Fitting a minibinder to a resolvase HTH domain-containing protein

This bacterial resolvase HTH domain-containing protein poses a problem of mixed chemistry. Its site is a largely nonpolar helical surface bordered by loops and charged side chains, so a binder must cover hydrocarbon while accommodating polar neighbors. Every structure and outcome here is computed, and no affinity is measured.

The target: MTPQEAKTILDFLADGVNPETGEVLSGQNLYNQPRIIRALFLASSALEVRTRKEMKKKGLPANAGKPWSEEEDNRLLAAYDGGLPIPELAEAHGRTRSAISSRLVKFGRLEEDAAVSRRA

The starting 70-residue binder: SEEDRQAFKNLIEPAIVLAEIYREEKAEGNERAARTFRRIAEVFASILSDLVRSIGEGEKELNYLLSLIN

Predicted starting complex, target first:
């Protein structure tokens, strides 16, 4: 289990929601106790802080590893079609150049060879 | 109870993650971060201990968690 998956589970539990089904937990569940709510919040906050530190340490941009929404996809494609180069797209989207190239390949804007062939 | 069994299933893996992060921070010499994760993992271990007593199972997983914390 990854730290992000652990945080998601803890956040659902803190909100009184079953993390597998999305159903609201009963009003007499374990997670309504103040001690447990506090533990869930502290754990979720600590996991978030550590994830941000790890991303900074690795030089990863803010949105690295986050799923792509339809809104972000449309923004990417419009900017690319408007002539914005991949380095500027990476900065604007808070993602790696590799992530931008891979997404553009998926939408048919870029050839797979161009996305894979890289020089340091 | 079935609620307690489900609570154990929901909490045990996140607790192990917190304890593993404690071990990583400790190994890197990040004392303040290590202390923070250890304290949180200890709270989860206490909660899980109560659940193990209630459901009569999960002692192996709890003992593994405790081994990471000490």
């Amino acid at each position: 289990m990854t730290p992000q998956e652990a945080k998601t589970i803890l956040d659902f539990l803190a909100d009184g929601v079953n993390p597998e089904t999305g159903e609201v937990l009963s009003g007499q569940n374990l997670y309504n106790q103040p001690r447990i709510i506090r533990a869930l919040f502290l754990a979720s906050s600590a996991l978030e802080v550590r994830t941000r530190k790890e991303m900074k340490k690795k030089g990863l941009p803010a949105n690295a590893g986050k799923p792509w929404s339809e809104e972000e996809d449309n923004r990417l494609l419009a900017a690319y079609d408007g002539g914005l180069p991949i380095p500027e797209l990476a900065e604007a989207h808070g993602r790696t150049r590799s992530a931008i190239s891979s997404r553009l390949v998926k939408f048919g804007r870029l050839e797979e060879d161009a996305a894979v062939s890289r020089r340091a | 109870s079935e609620e307690d069994r489900q609570a154990f299933k929901n909490l045990i893996e996140p607790a192990i993650v917190l304890a593993e992060i404690y071990r990583e921070e400790k190994a890197e010499g990040n004392e303040r971060a290590a202390r923070t994760f250890r304290r949180i993992a200890e709270v989860f271990a206490s909660i899980l201990s109560d659940l193990v007593r209630s459901i009569g199972e999960g002692e192996k997983e709890l003992n593994y968690l405790l081994s990471l914390i000490n």

Each round alters the incumbent, the best design so far. Substituted residues always belong to the binder, and the partners they touch to the target.

Round 1 puts isoleucine in place of both Val17, which packs against target Met1, Pro3 and Ala6, and Leu51, which meets Leu30. Would this variant bind more weakly than the incumbent, or more strongly? Prediction: more weakly, most likely. No reliable pose emerges. Both substitutions stay nonpolar, so shape may matter, but neither can be singled out.

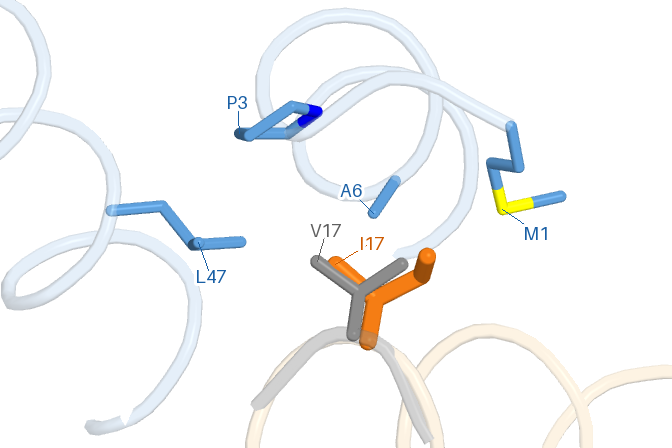
Isoleucine in place of Val17 near target Met1, Pro3 and Ala6, with the old side chain gray, the new orange and target residues blue. In every panel, a dashed line is a polar contact in that particular model; the text counts only contacts that most of the models share.

Round 2 tries methionine in place of Ile47, which rests on target Ile36. Is this a tighter or a looser binder? Prediction: looser. Its placement is uncertain; perhaps flexible methionine fits less well than compact, branched isoleucine.

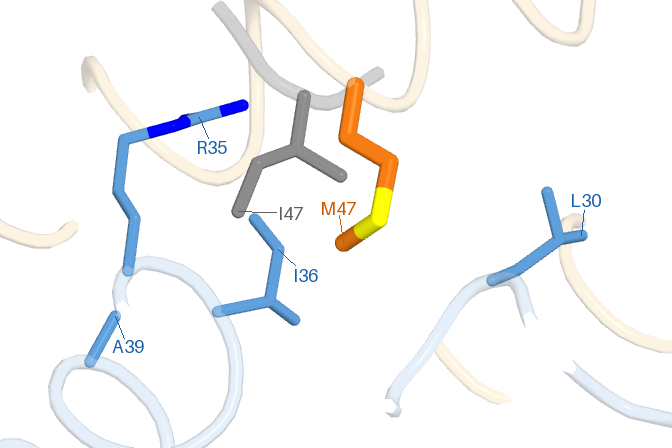
Methionine in place of Ile47, with target Arg35, Ile36 and Ala39.

Round 3 has glutamate in place of Gln6, which grazes target Tyr31, and serine in place of Phe37, which lies against Ala46 and Arg50. Should it keep, gain or lose binding? Prediction: likely to lose binding. The complex is not confidently modelled. Removing the ring plausibly costs packing, though the added charge could contribute.

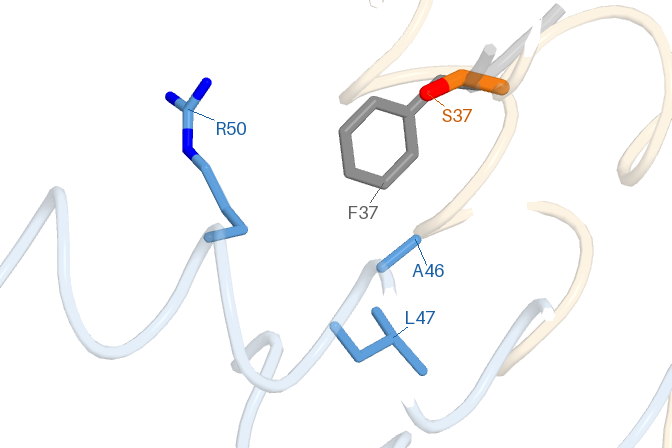
Serine in place of Phe37, with target Ala46, Leu47 and Arg50.

Round 4 puts tryptophan in place of Ile21, tyrosine in place of Glu28 and aspartate in place of Phe37. The originals respectively contact target Pro3 and Arg50, pair with Lys57, and cover Ala46 and Arg50. Would binding be weaker or stronger? Prediction: much weaker, with no dependable pose. Crowding, a lost salt bridge and a missing ring are all possible causes.

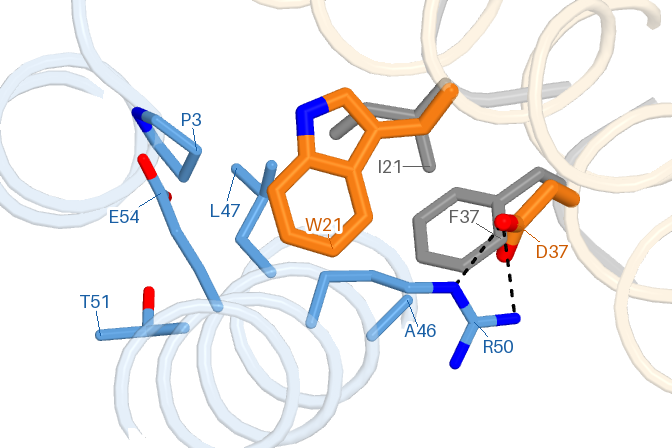
Tryptophan in place of Ile21 and aspartate in place of Phe37, with target Pro3, Ala46 and Arg50.

Round 5 uses serine in place of Ala7, leucine in place of Val17 and tyrosine in place of Leu18. Ala7 brushes target Leu30 and Tyr31, Val17 meets Met1, Pro3 and Ala6, and Leu18 meets Ala43 and Leu47. Is the variant tighter or looser? Prediction: far looser. Its position is unresolved; enlarging two adjacent side chains may overfill the interface.

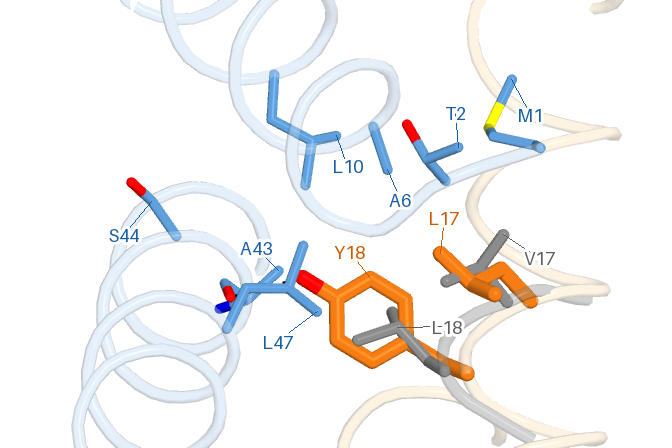
Tyrosine in place of Leu18 and leucine in place of Val17, with target Ala6, Ala43 and Leu47.

Round 6 tests glutamine in place of Glu24, which pairs with target Arg50 but sits near the like-charged Glu54. Is binding expected to hold, rise or fall? Prediction: likely to hold. The modelled pose changes, bringing Gln24 against Leu30, so this says little about the salt bridge's worth. The incumbent stays.

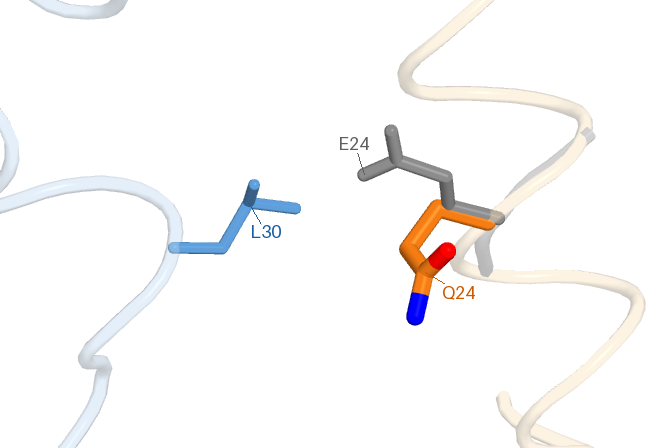
Glutamine in place of Glu24 beside target Leu30, with the old binder overlaid on the new pose.

Round 7 combines methionine in place of Leu18, glutamine in place of Glu24 and glutamine in place of Phe44. Leu18 contacts target Ala43 and Leu47, Glu24 pairs with Arg50, and Phe44 covers Leu10, Ala39, Leu40 and Ala43. Would it bind more weakly or more strongly? Prediction: much more weakly, without a trustworthy pose. A polar amide on Phe44's nonpolar patch is a reasonable suspect.

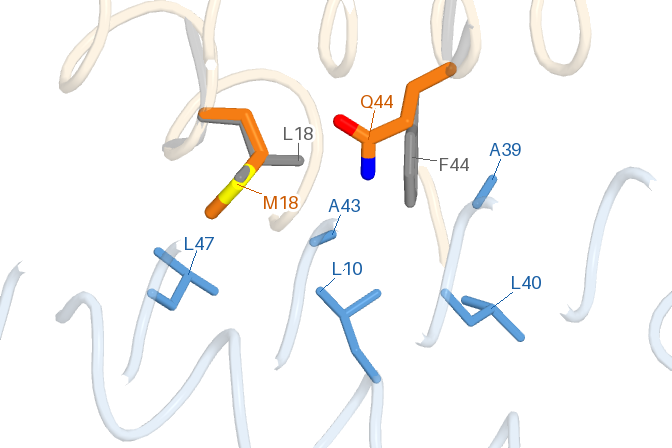
Glutamine in place of Phe44 and methionine in place of Leu18, overlaid on the earlier pose near target Leu10, Ala43 and Leu47.

Round 8 has leucine in place of Asn10, aspartate in place of Pro14 and tyrosine in place of Glu25. Asn10 touches target Leu13 and Pro19 and hydrogen-bonds to Tyr31; Pro14 nestles among Met1, Ala6, Ile9 and Leu10; Glu25 pairs with Arg50. Is this tighter or looser? Prediction: far looser. No clear arrangement appears. Burying aspartate among hydrocarbons could be costly, though its effect is not isolated.

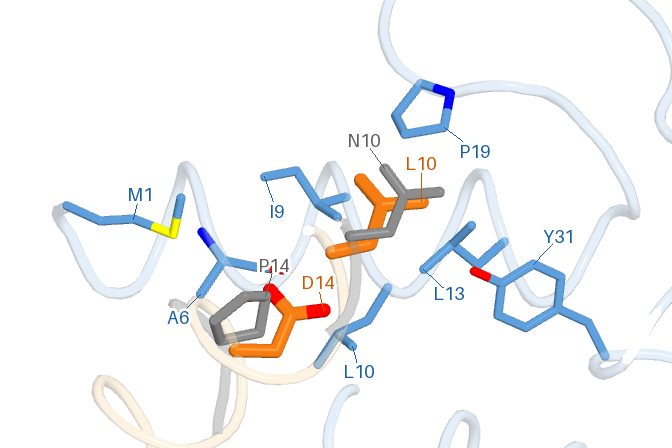
Aspartate in place of Pro14 and leucine in place of Asn10, overlaid on the earlier pose near target Ile9, Leu10 and Tyr31.

Round 9 tries methionine in place of Leu51, which packs against target Leu30. Should it keep, gain or lose binding? Prediction: likely to gain, and it becomes the incumbent. Met51 only skims Leu30, while binder Ala7 settles against Tyr31. The local contact does not explain the gain; the binder may seat itself slightly differently.

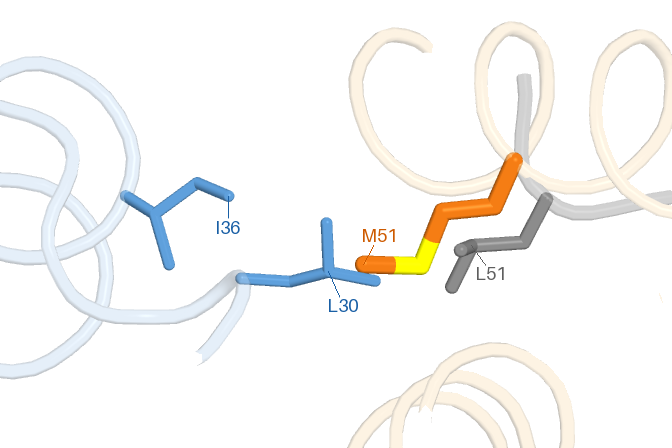
Methionine in place of Leu51, with target Leu30 and Ile36.

Round 10 puts leucine in place of Ala7, phenylalanine in place of Asn10 and isoleucine in place of Val43. Ala7 now meets target Leu30 and Tyr31, Asn10 touches Leu13 and Pro19 and bonds to Tyr31, and Val43 grazes Ala39. Would binding be weaker or stronger? Prediction: much stronger, and all three carry forward. Phe10 spreads across Leu13, Asn18, Pro19 and Glu20, while Leu7 and Ile43 touch the target only lightly. Binder Asp4 gains a hydrogen bond to Asn29, and binder Lys9 a salt bridge with Glu20. Broader loop coverage may explain the gain, but the substitutions share the credit.

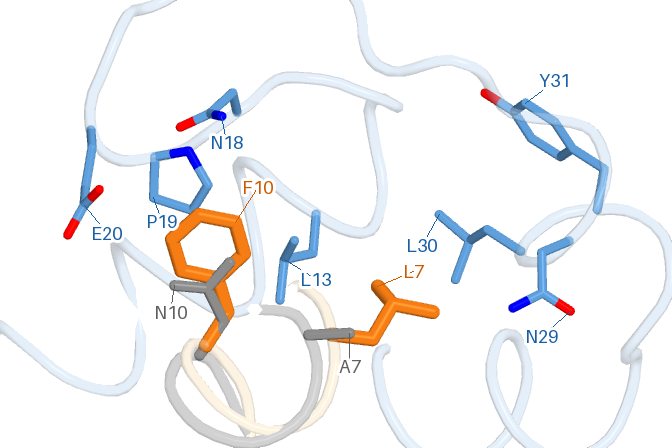
Phenylalanine in place of Asn10 and leucine in place of Ala7, with target Leu13, Pro19, Glu20 and Asn29.

Round 11 uses arginine in place of Glu3, alanine in place of Pro14 and leucine in place of Phe44. Glu3 contacts target Asn29, Pro14 meets Met1, Ala6, Ile9 and Leu10, and Phe44 covers Leu10, Ala39 and Ala43. Is the variant tighter or looser? Prediction: far looser. Ala14 retains only Leu10, Leu44 scarcely reaches Ala39, and Arg3 brushes Ser26. The smaller side chains probably leave the nonpolar surface underfilled.

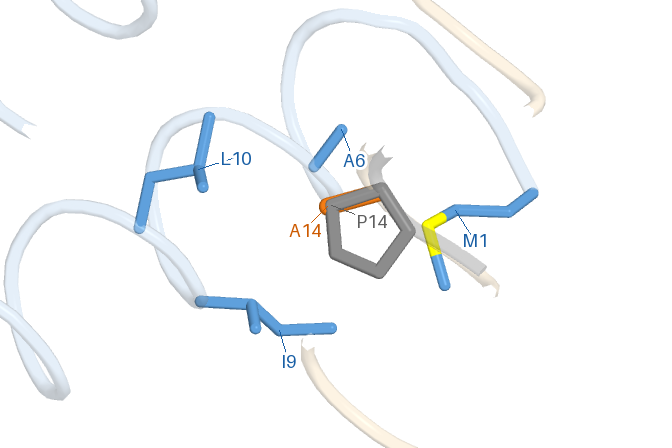
Alanine in place of Pro14, with target Met1, Ala6, Ile9 and Leu10.

Round 12 has leucine in place of Val17, which meets target Met1, Pro3 and Ala6, and aspartate in place of Ile47, now against Arg35 and Ile36. Is binding expected to hold, rise or fall? Prediction: likely to fall sharply. Leu17 keeps only Pro3. Asp47 pairs with Arg35, but binder Asp50 loses that same partner, and the new charge lies against Leu30 and Ile36. An exchanged salt bridge may not repay poorer nonpolar contact.

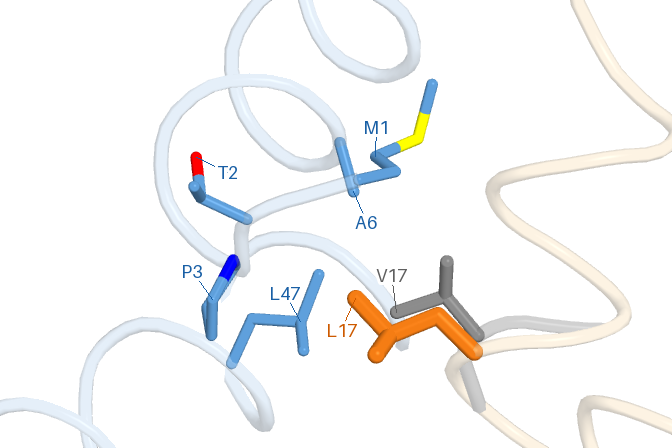
Leucine in place of Val17, with target Met1, Pro3 and Ala6.

Round 13 puts glutamine in place of Asp4, tyrosine in place of Pro14 and tryptophan in place of Phe37. Asp4 bonds to target Asn29, Pro14 sits among Met1, Ala6, Ile9 and Leu10, and Phe37 meets Ala46 and Arg50. Would it bind more weakly or more strongly? Prediction: much more weakly, with no credible pose. Tyrosine may be too bulky for proline's niche.

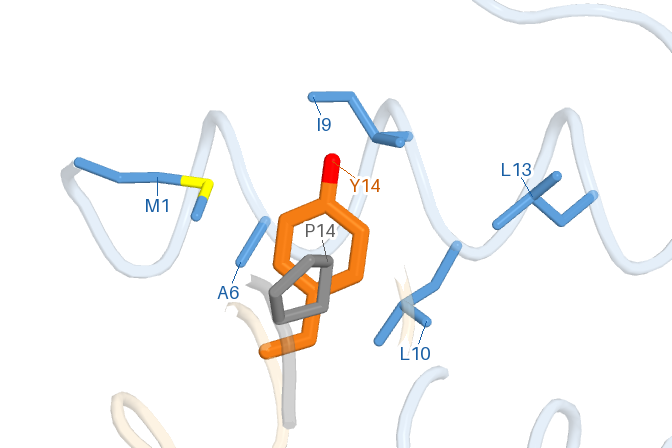
Tyrosine in place of Pro14, with target Ala6, Ile9 and Leu10.

Round 14 tries isoleucine in place of both Glu3 and Leu18, and tyrosine in place of Glu25. These respectively touch target Asn29, pack against Ala43 and Leu47, and pair with Arg50. Is this tighter or looser? Prediction: neither, so the incumbent stays. Ile3 meets Gly27, Ile18 preserves leucine's partners, and Tyr25 lies against Arg50, where packing may offset the lost salt bridge.

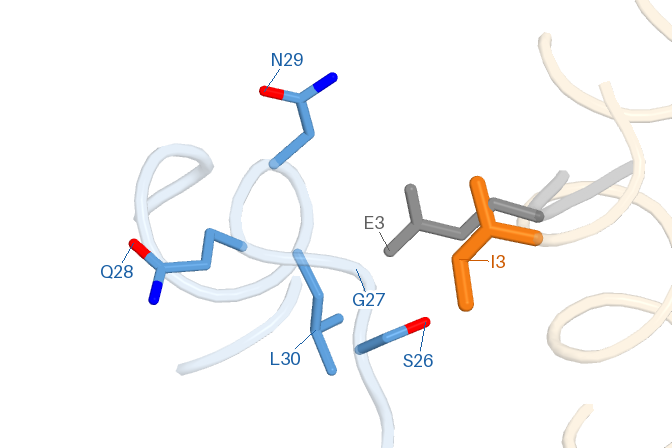
Isoleucine in place of Glu3, with target Gly27 and Asn29.

Round 15 tests only leucine in place of Phe44, which covers target Leu10, Ala39 and Ala43. Should it keep, gain or lose binding? Prediction: likely to lose binding. Leu44 holds just Ala39, suggesting that this patch needs the ring's breadth as well as its nonpolar character.

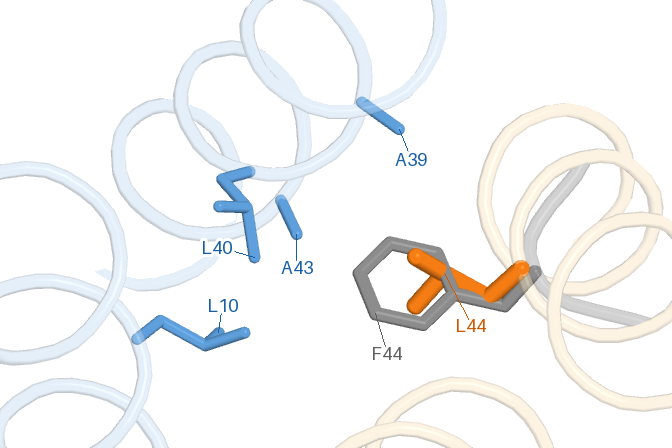
Leucine in place of Phe44, with target Leu10, Ala39 and Ala43.

Round 16 has valine in place of Glu3 and tryptophan in place of both Gln6 and Phe37. Glu3 touches target Asn29, Gln6 skims Asn18 and Leu25, and Phe37 meets Ala46 and Arg50. Would binding be weaker or stronger? Prediction: roughly equal, leaving the incumbent unchanged. Val3 keeps Asn29, Trp6 covers Leu13, Asn18, Pro19 and Leu25, and Trp37 adds Leu47, yet the extra contact brings no evident benefit. Trp37 appears tolerable, which strengthens the suspicion of Tyr14 in round 13.

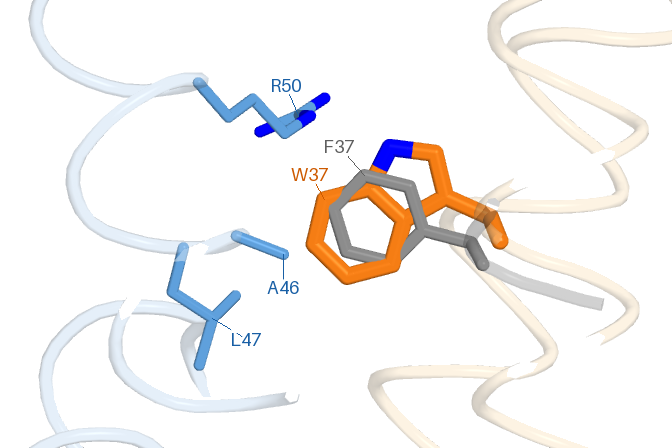
Tryptophan in place of Phe37, with target Ala46, Leu47 and Arg50.

Round 17 puts isoleucine in place of Asp4, which bonds to target Asn29, and tyrosine in place of Phe37, which meets Ala46 and Arg50. Is the variant tighter or looser? Prediction: tighter, and both are kept. Ile4 packs against Leu30, and Tyr37 rests on Ala46 while hydrogen-bonding to its backbone. Binder Leu7 also reaches Leu30 and Tyr31, and binder Glu25 pairs with Lys53. Either substitution could supply the gain.

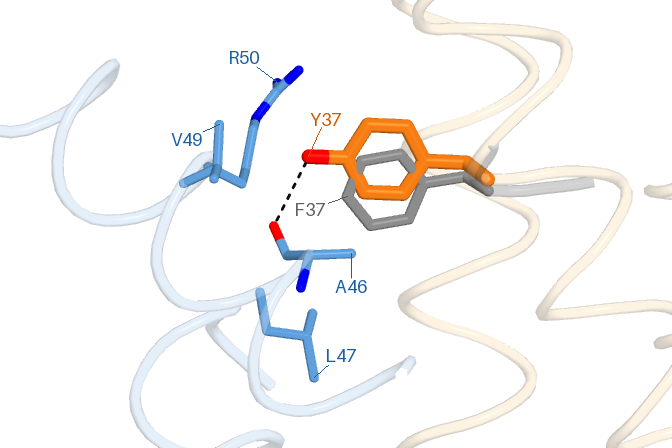
Tyrosine in place of Phe37, with target Ala46, Val49 and Arg50.

This design is the best overall, with a confidently modelled interface and far stronger predicted binding than the start. It carries Ile4, Leu7, Phe10, Tyr37, Ile43 and Met51.

The final binder: SEEIRQLFKFLIEPAIVLAEIYREEKAEGNERAARTYRRIAEIFASILSDMVRSIGEGEKELNYLLSLIN

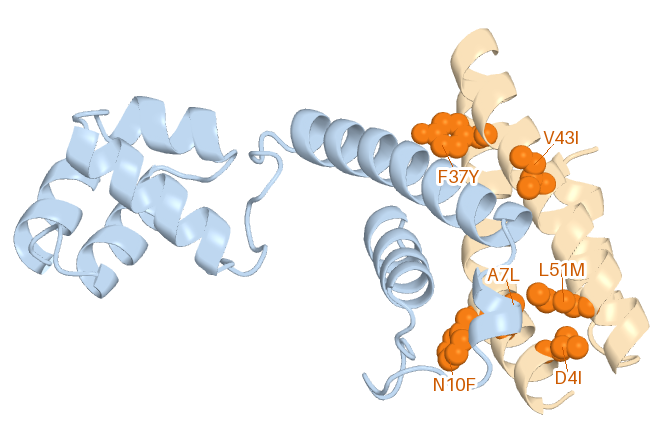
The final complex, target pale blue and binder pale orange, with side chains changed from the start as orange spheres.

The predictions favor a closely fitted nonpolar center. Single substitutions support binder Phe44 over leucine against target Leu10, Ala39 and Ala43, Ile47 over methionine against Ile36, and Met51 over leucine, although Met51 makes little direct contact. Combined substitutions suggest keeping compact Pro14 and Val17 against the target's first helix, an aliphatic side chain at binder position 18, and an aromatic ring at 37, with tyrosine able to bond to the target backbone.

Along the target's loops, the favored design places Phe10 over Pro19 and its neighbors, and Ile4 and Leu7 against Leu30. Its charges meet opposite ones at the rim: binder Lys9 with target Glu20, Asp50 with Arg35, and Glu24, Glu25 and Glu28 with the Arg50 and Lys53 patch. The predictions discourage polar or charged side chains on the nonpolar center, resizing positions 14 and 17, and removing the rings at 37 and 44.